# Design review: a nanobody against an MPN domain-containing protein from Brevibacillus

The target is an MPN domain-containing protein from Brevibacillus; the sequence may cover one domain of it.

Target sequence: MTRTVWDEIIRDSLEKRPNETCGLLSGRNGSAQTVWRMENTLKSPVAFAMDPKQIQHVFHEMALRGEHLVGIYHSHPTAPPIPSPEDIAYCRYPEVAYLIVSLASPQPVLGCFRIEGSFARMYPYTVRN

The binder is a 122-residue nanobody.

Starting nanobody: QVQLQESGGGLVQAGGSLRLSCAASGTTVSINNTGWYRQAPGKERELVASIRFSGRLKYADSVKGRFTISRDNAKNTVYLQMNSLKPEDTAVYYCAVEGLTFSPYEPPEYYWGQGTQVTVSS

A model of the two together, with the target as the first chain:
């Protein structure tokens, strides 16, 4: 992912405290290039949900850019940057990166994972200038 | 309100071909997971073929090499091309859409068509 994408995810997450932030990442060749900030319709510090109409609009915009979904992100305002039991149990998106921004420490920490079945696997990422 | 309308079923002799269509409204097939299921009398409904939002495909072993799932995003339609049909392919075929939420806290919504009968005579 680019530095701009990384900074945008962090900025979105900080702006939405104390609620969880959520969003989508799109790009080409598996590289995150565009951040789509999504409204968390639950307005909750421990859960998130996305508006189906907003999802539909964002996918249309991705297609106009020639991009495809490469990641899903959300924040943990007070929890570590690892998937929750719910993330692992109910995530159905093995095709994409699952990003979690923890704001529990003074410096935000971003974890990147793949979730398949009942397992979360750390997925290495690079931030490019 | 999501509506799925299957068409293209009918009676065909063994070895023949049919193409099923599933026209969707109220949802977008390219951003969701879609699939074809079938149910023969007295049997459980089973997955035949699926195409995920990512384009990833899956087929039941019994239809591999004979059936092809595809979609036309401009027409918001999913297809099942069925070749080399066998009497054991006789069933009601259903189109299904799994509405993606991208959230572990909201279960996906599943939508089903009314079904189209496929009958393969020997």
């Amino acid at each position: 992912m680019t530095r701009t994408v990384w900074d945008e995810i962090i900025r979105d997450s900080l702006e939405k405290r104390p609620n969880e932030t959520c969003g989508l990442l799109s790009g080409r060749n598996g590289s995150a290039q565009t951040v789509w900030r999504m409204e968390n319709t639950l307005k909750s510090p421990v859960a998130f949900a996305m508006d189906p109409k907003q999802i539909q609009h964002v996918f249309h915009e991705m297609a106009l850019r020639g991009e495809h979904l490469v990641g899903i992100y959300h924040s943990h305002p007070t929890a570590p940057p690892i998937p929750s039991p719910e993330d692992i149990a109910y995530c159905r998106y093995p095709e994409v990166a699952y990003l979690i921004v923890s704001l529990a420490s003074p410096q935000p920490v971003l974890g990147c994972f793949r979730i398949e079945g009942s397992f979360a696997r750390m997925y290495p990422y690079t931030v490019r200038n | 309100q999501v509506q799925l309308q299957e068409s293209g079923g009918g009676l065909v002799q063994a070895g023949g071909s049919l193409r099923l269509s599933c026209a969707a409204s109220g949802t977008t097939v390219s951003i969701n997971n879609t699939g074809w299921y079938r149910q023969a009398p007295g049997k459980e409904r089973e997955l035949v073929a699926s195409i995920r939002f990512s384009g990833r495909l899956k087929y039941a072993d019994s239809v591999k090499g004979r059936f092809t799932i595809s979609r036309d995003n401009a027409k918001n339609t999913v297809y099942l091309q069925m070749n080399s049909l066998k009497p054991e392919d006789t069933a009601v075929y259903y189109c299904a859409v799994e509405g993606l939420t991208f959230s572990p806290y909201e279960p996906p919504e599943y939508y089903w068509g009314q079904g189209t009968q496929v009958t393969v005579s020997s």

Every structure and binding outcome here was computed from modelled complexes of the two proteins; nothing was measured.

The site on the target combined a greasy patch with a charged edge. Leu24, Leu69 and Ile72 came from strands, Ile55 and Phe59 from helices, and Met50 and Tyr93 from loops. Nearby lay Arg92, Glu95 and Glu116. In the starting model, the binder's Phe102 (CDR3) sat in the greasy patch, while its Arg52 (CDR2) paired with target Glu95. Both sequences are numbered sequentially along the chain shown.

## 1. Leu57→Thr, Leu100→Phe, Ser103→Asp

This variant changed Leu57 in CDR2 and Leu100 and Ser103 in CDR3. The modelled interface deteriorated, so the starting design remained the template. Phe100 kept Leu100's contact with target Tyr93 and added Phe59 and Leu69. Asp103, however, lost the side-chain hydrogen bond from Ser103 to the backbone of Phe48, and the binder's Phe53 left Leu69 and Tyr93 as the pose moved. Residue 57 had no steady contact either way. The added aromatic contact probably did not repay those losses.

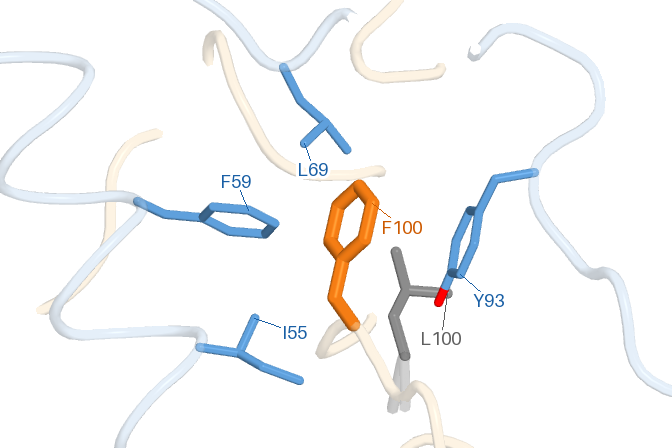
Leu100→Phe, with the old side chain gray, the new one orange, and target residues Ile55, Phe59, Leu69 and Tyr93 blue. In every panel, a dashed line is a polar contact in that particular model; some don't hold up in repeat predictions, and the text doesn't count them.

## 2. Arg52→Asn, Phe102→Asn

Here CDR2 Arg52 and CDR3 Phe102 both became asparagine. By the model, the variant was far less likely to bind, and the template was kept. Arg52 had formed a salt bridge with target Glu95 and a hydrogen bond to the backbone of Arg92; Phe102 had touched Met50, Ile55, Phe59, Leu69, Ile72 and Tyr93. No reliable placement emerged for either asparagine. A likely reason is that asparagine offers neither arginine's charge nor phenylalanine's greasy bulk, though the two effects cannot be separated.

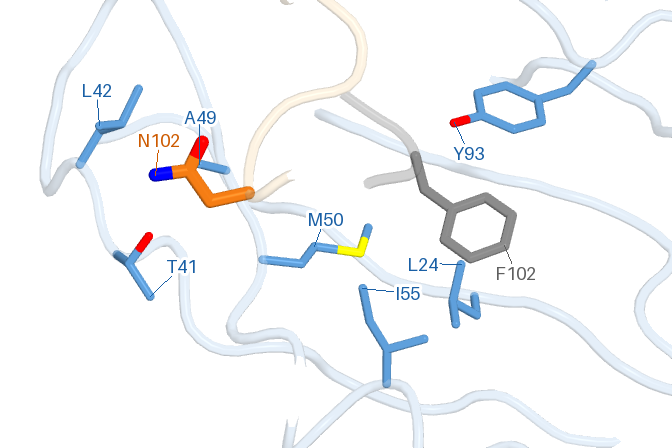
Phe102→Asn, laid onto the earlier design's pose, near target residues Met50, Ile55 and Tyr93.

## 3. Phe53→Leu, Ser103→Phe

The substitutions fell at Phe53 in CDR2 and Ser103 in CDR3. The predicted interaction became much weaker, leaving the template unchanged. Phe53 had rested against target Leu69, Tyr93, Glu95 and Val96, while Ser103 had bonded to the backbone of Phe48. The model placed neither new side chain with confidence. Phe103 could not have kept the serine's side-chain hydrogen bond, which may have contributed.

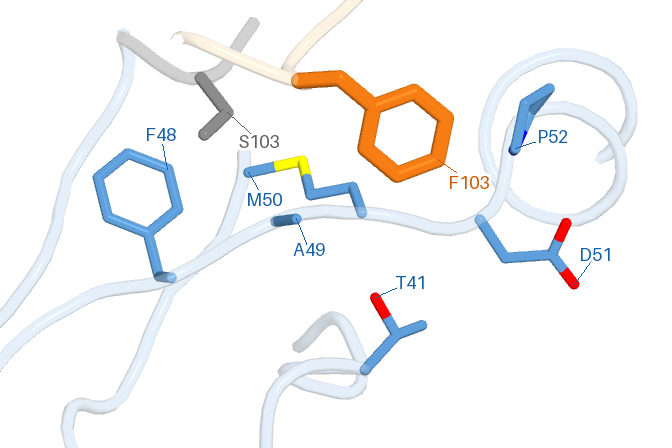
Ser103→Phe beside target residues Phe48, Ala49 and Met50.

## 4. Leu100→Phe, Thr101→Asp

Two neighbours in CDR3 changed together. The modelled interface deteriorated sharply, and the starting design stayed in place. Phe100 touched target Phe59 as well as Tyr93, and the backbone of Asp101 bonded to Arg92 and Tyr93, where Thr101 had reached Tyr93 alone. Against those gains, Phe102 lost its backbone bond to Tyr93, and Phe53 lost Leu69. These modest losses do not fully explain so large a drop.

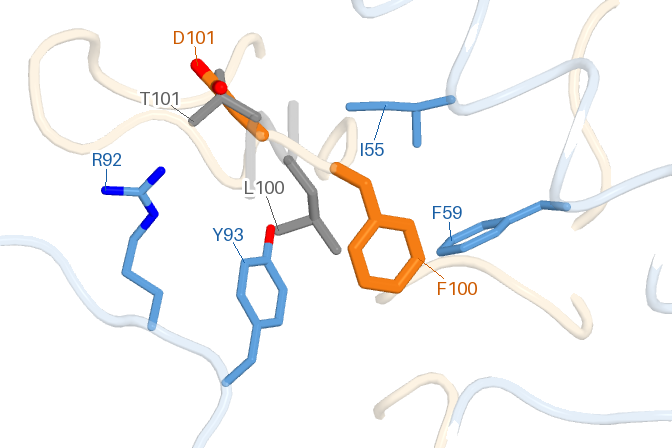
Leu100→Phe and Thr101→Asp near target residues Phe59, Arg92 and Tyr93.

## 5. Arg52→Ala, Phe53→Tyr, Phe102→Ile

This variant altered adjacent CDR2 residues, Arg52 and Phe53, along with Phe102 in CDR3. It was predicted to be a much weaker binder, so the template did not change. Alanine cannot form arginine's salt bridge with target Glu95, and isoleucine lacks the aromatic ring that Phe102 had set among Met50, Ile55, Phe59 and Ile72. Either loss may have mattered, but the new side chains had no dependable pose, and the three changes cannot be told apart.

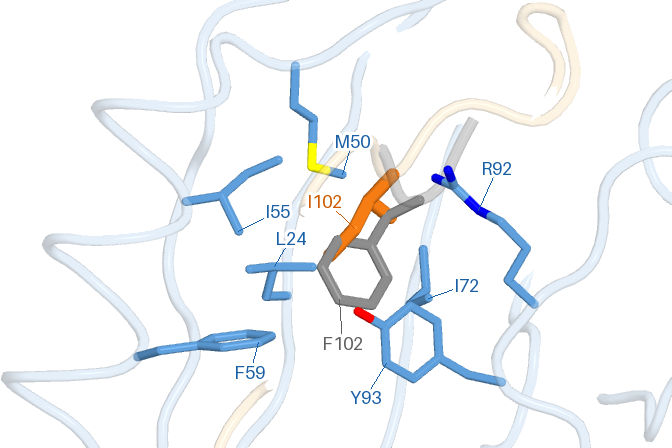
Phe102→Ile among target residues Leu24, Met50, Ile55, Phe59 and Ile72.

## 6. Leu100→Pro, Pro104→Gly, Glu106→His

All three substitutions lay in CDR3. The model rated this variant less likely to bind, and the starting design was retained. Pro100 still met target Tyr93. Gly104 only grazed Tyr90, whereas Pro104 had also touched Phe48, Glu86 and Asp87, and His106 had just a slight contact with Ala49. Thr27 gained a hydrogen bond to Gln56. Glycine's lack of a side chain plausibly accounts for the contacts lost at 104.

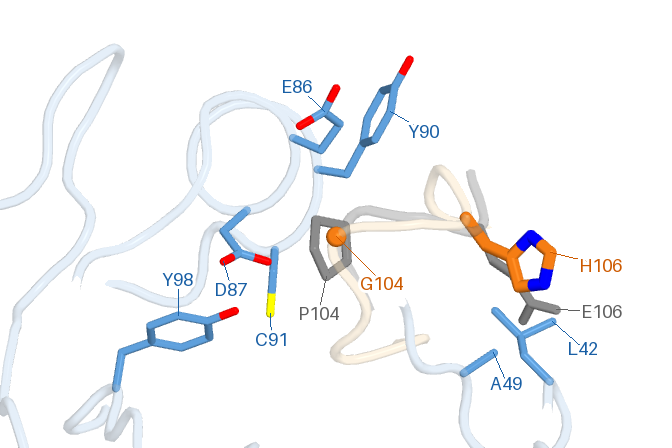
Pro104→Gly and Glu106→His near target residues Ala49, Glu86, Asp87 and Tyr90.

## 7. Arg52→Gly, Leu100→Ile, Phe102→Leu

CDR2 Arg52 changed here together with CDR3 Leu100 and Phe102. The modelled interaction weakened greatly, and the template stood. Gly52 had no steady contact, so the salt bridge with target Glu95 was gone. Ile100 touched Leu69 and Tyr93. Leu102 still reached Leu24, Ile55, Phe59 and Leu69, but no longer Met50, Ile72 or Tyr93. The whole pose moved. Losing the only charged pairing seen at residue 52 probably hurt, though the smaller side chain at 102 may have too.

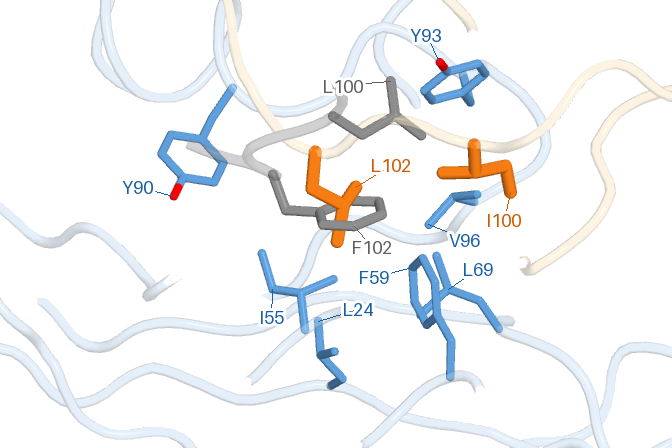
Phe102→Leu and Leu100→Ile near target residues Leu24, Ile55, Phe59, Leu69 and Tyr93.

## 8. Val29→Ser, Leu100→Phe, Pro107→Asp

This variant combined a CDR1 substitution, Val29→Ser, with Leu100→Phe and Pro107→Asp in CDR3. The modelled interface improved, and all three substitutions were carried into a new template. Phe100 added target Phe59 and Leu69 to the Tyr93 contact. Ser29, where valine had touched nothing steadily, now met Phe59; Asp107 made no steady contact. As the pose moved, Ser30 took over from Ile31 against Gln56 and Phe59, and Asn32 reached Tyr93. Extra aromatic contact from Phe100 may have helped, but the same substitution had appeared in two losing variants, so it cannot take the credit alone.

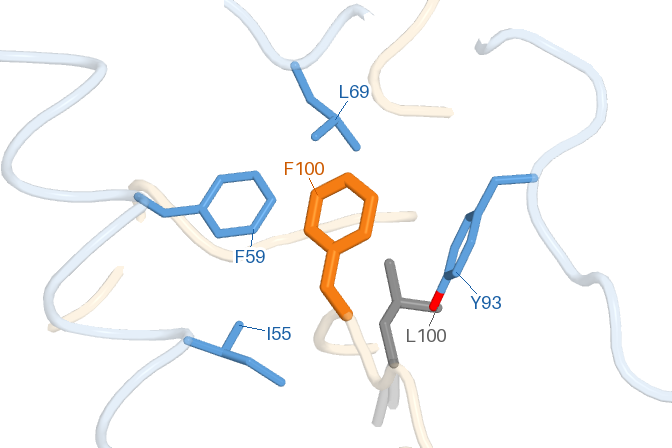
Leu100→Phe beside target residues Ile55, Phe59, Leu69 and Tyr93.

## 9. Ser54→Asp, Ser103→Trp

The new template was altered at Ser54 in CDR2 and Ser103 in CDR3. By the model, binding became far less likely, and the template was kept. Ser54 had formed a hydrogen bond to target Glu95; Ser103 now only brushed Ala49 and Arg92. Neither replacement settled into a trustworthy position. Aspartate would bring a second negative charge close to Glu95, a plausible source of repulsion, but the bulky tryptophan may have contributed.

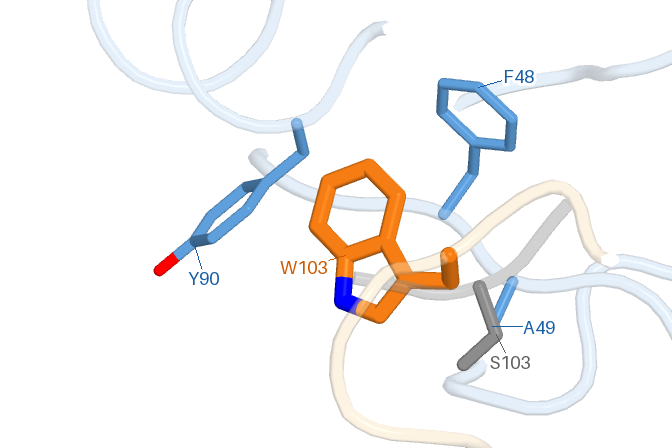
Ser103→Trp near target residues Phe48, Ala49 and Tyr90.

## 10. Phe53→Tyr, Tyr105→Ser

This pair joined CDR2 residue 53 with CDR3 residue 105. The predicted interaction was much weaker, and the template remained. Tyr53 exchanged target Glu95 and Val96 for Phe59 and Leu69, with a side-chain hydrogen bond to the backbone of Leu69. Ser105 lost Tyr105's contact with Leu42, and Arg52 no longer rested against Glu95. Asp107 gained a salt bridge with Arg92. Serine is probably too small to replace the tyrosine's contact, but that alone hardly explains the size of the fall.

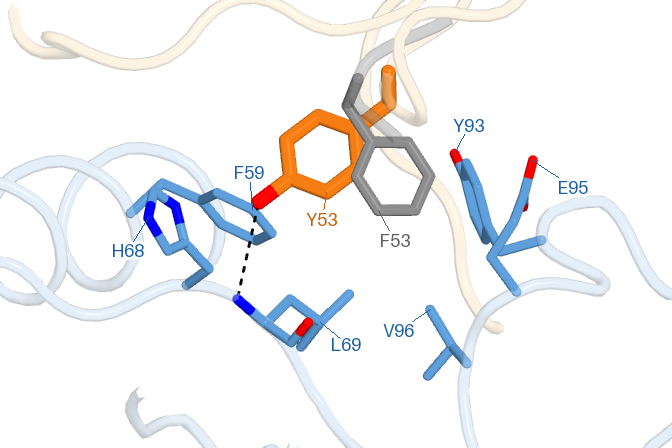
Phe53→Tyr near target residues Phe59, Leu69, Glu95 and Val96.

## 11. Asn32→Ala, Phe102→Tyr

Asn32 in CDR1 and Phe102 in CDR3 were substituted. The modelled interface deteriorated severely, so the template was unchanged. Ala32 barely met target Tyr93, which Asn32 had touched firmly. Tyr102 kept Met50, Ile72 and Tyr93 and the backbone bond to Met50, but gave up Leu24, Ile55 and Phe59 for Phe48 and Tyr98. Tyrosine's polar hydroxyl may suit this greasy patch poorly, though the loss at 32 came with it.

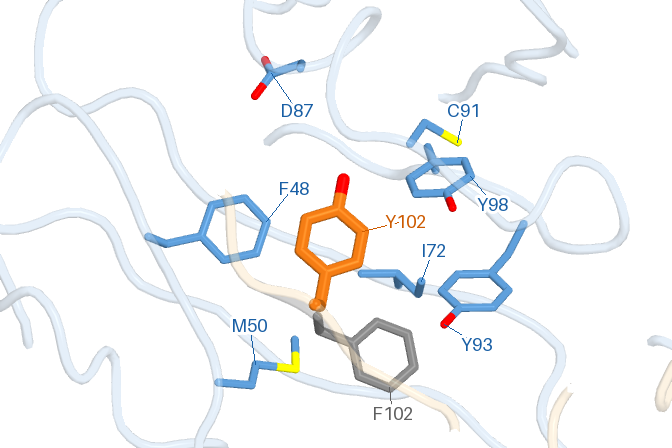
Phe102→Tyr among target residues Phe48, Met50, Ile72, Tyr93 and Tyr98.

## 12. Phe100→Lys, Phe102→Tyr

Both substitutions replaced CDR3 phenylalanines. The variant was much less likely to bind, by the model, and the template held. Phe100 had lain against target Phe59, Leu69 and Tyr93, while Phe102 had filled the patch around Leu24, Met50, Ile55 and Ile72. The model gave no firm position for either new side chain. Lysine's charge is probably a poor match for the greasy surroundings of residue 100.

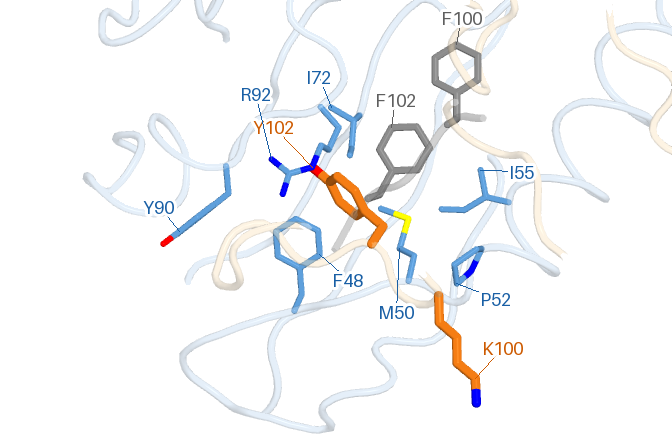
Phe102→Tyr and Phe100→Lys near target residues Met50, Ile55, Ile72 and Arg92.

## 13. Ser30→Tyr, Phe100→Ile, Pro104→Leu

One CDR1 residue and two CDR3 residues changed. The modelled interaction became far weaker, and the template was retained. Ser30 had touched target Gln56 and Phe59, Phe100 had met Phe59, Leu69 and Tyr93, and Pro104 had rested on Tyr90. Isoleucine gave up the aromatic ring at 100, a possible part of the cause. With no confident placement for the replacements, the contributions stayed unresolved.

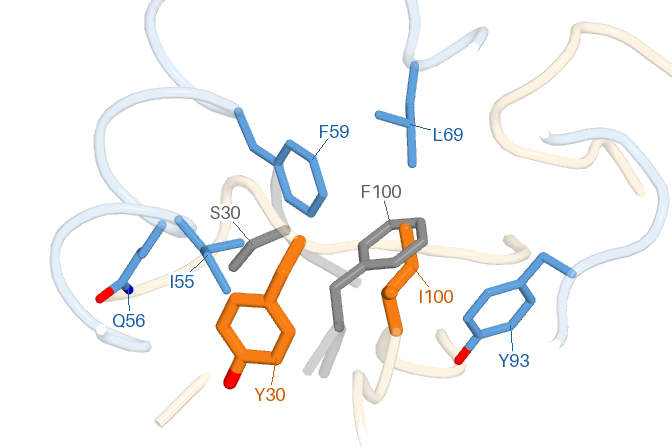
Phe100→Ile and Ser30→Tyr near target residues Gln56, Phe59, Leu69 and Tyr93.

## 14. Gly99→Tyr, Tyr110→Glu

These substitutions sat at either end of CDR3. The modelled interface improved, and both were carried forward in a new template. Yet Tyr99 only skimmed target Tyr93, much as Gly99 had, and residue 110 had no steady contact before or after. Elsewhere, Thr27 replaced Ser30 against Gln56. The contacts do not explain the gain.

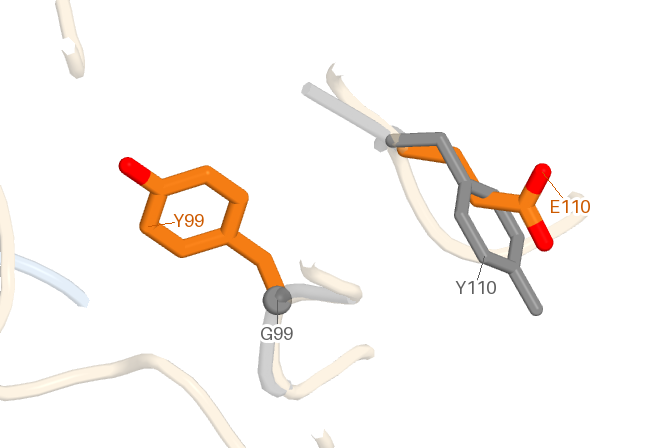
Gly99→Tyr and Tyr110→Glu, with no target residue close enough to be drawn.

## 15. Ser30→Thr, Arg52→Trp, Arg56→Leu

One CDR1 residue and two CDR2 arginines were substituted. The variant was predicted to bind much more weakly, so the template stayed. Thr30 gained target Ile55 and Gln56 while keeping Phe59. Trp52 met Arg92 and Pro94 but lost the salt bridge with Glu95; Leu56 met Pro94 but lost the one with Glu116. Removing two positive charges opposite acidic residues probably outweighed the new contacts.

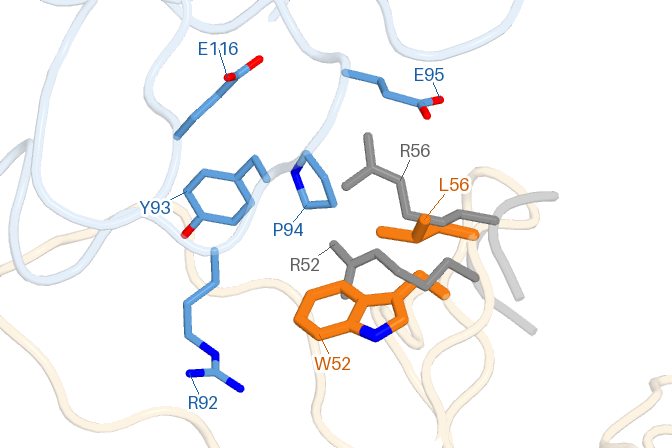
Arg52→Trp and Arg56→Leu near target residues Arg92, Pro94, Glu95 and Glu116.

## 16. Ser29→Asp, Ser103→Thr, Tyr105→Phe

This variant changed CDR1 residue 29 and CDR3 residues 103 and 105. The modelled interaction was essentially unchanged, and the template was kept. Asp29 retained target Phe59 and added a hydrogen bond to His60. Thr103 touched Ala49 and bonded through its side chain to the backbone of Met50, while Phe105 moved from Leu42 to Tyr90. The added polar contacts may have been offset elsewhere, but the contacts do not show how.

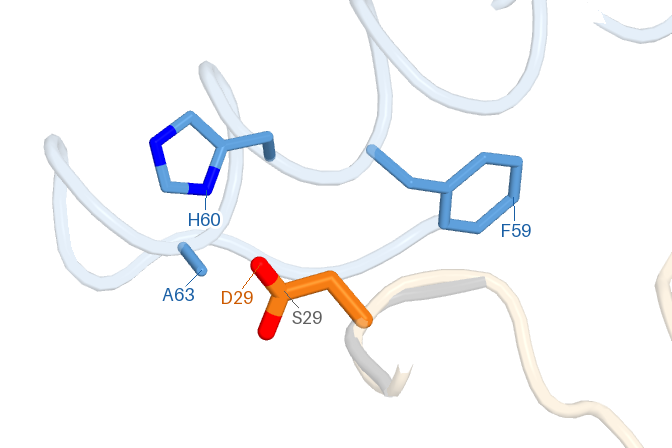
Ser29→Asp near target residues Phe59, His60 and Ala63.

## The best design and what this target wants

The best design was the template from variant 14, carrying Ser29, Tyr99, Phe100, Asp107 and Glu110. The model rated it far more likely to bind than the starting nanobody.

Final nanobody: QVQLQESGGGLVQAGGSLRLSCAASGTTSSINNTGWYRQAPGKERELVASIRFSGRLKYADSVKGRFTISRDNAKNTVYLQMNSLKPEDTAVYYCAVEYFTFSPYEDPEEYWGQGTQVTVSS

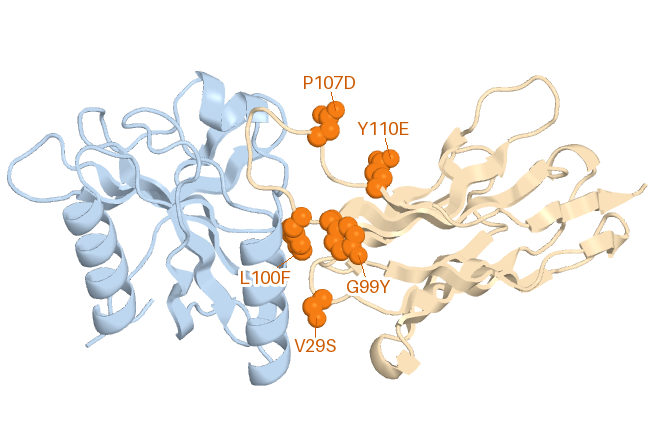
The whole final complex, with the target pale blue, the binder pale orange, and side chains that differ from the start shown as orange spheres.

The predictions favor a phenylalanine at binder position 102, set among target Leu24, Met50, Ile55, Phe59, Ile72 and Tyr93. Asparagine, isoleucine, leucine and tyrosine there all accompanied large losses, although always alongside other changes. Phenylalanine also looks favorable at 100, against Phe59, Leu69 and Tyr93, but only in a suitable context: it appeared in losing variants as well as a winning one.

At the charged edge, the predictions favor keeping Arg52 opposite Glu95 and Arg56 opposite Glu116. Every replacement of Arg52 coincided with a steep fall; Arg56 was tested only once, together with Arg52. Keeping Phe53 and Ser54 is also the safer choice, and added negative charge near Glu95 is best avoided.

Positions 29, 103 and 105 seem more tolerant. Serine and aspartate at 29 both appeared in designs that held up, as did threonine at 103 and phenylalanine at 105. Aspartate, phenylalanine or tryptophan at 103, and serine at 105, came only with losses. The benefit linked to Tyr99 and Glu110 remains unexplained, and since substitutions were always combined, testing them singly would be the most useful next step.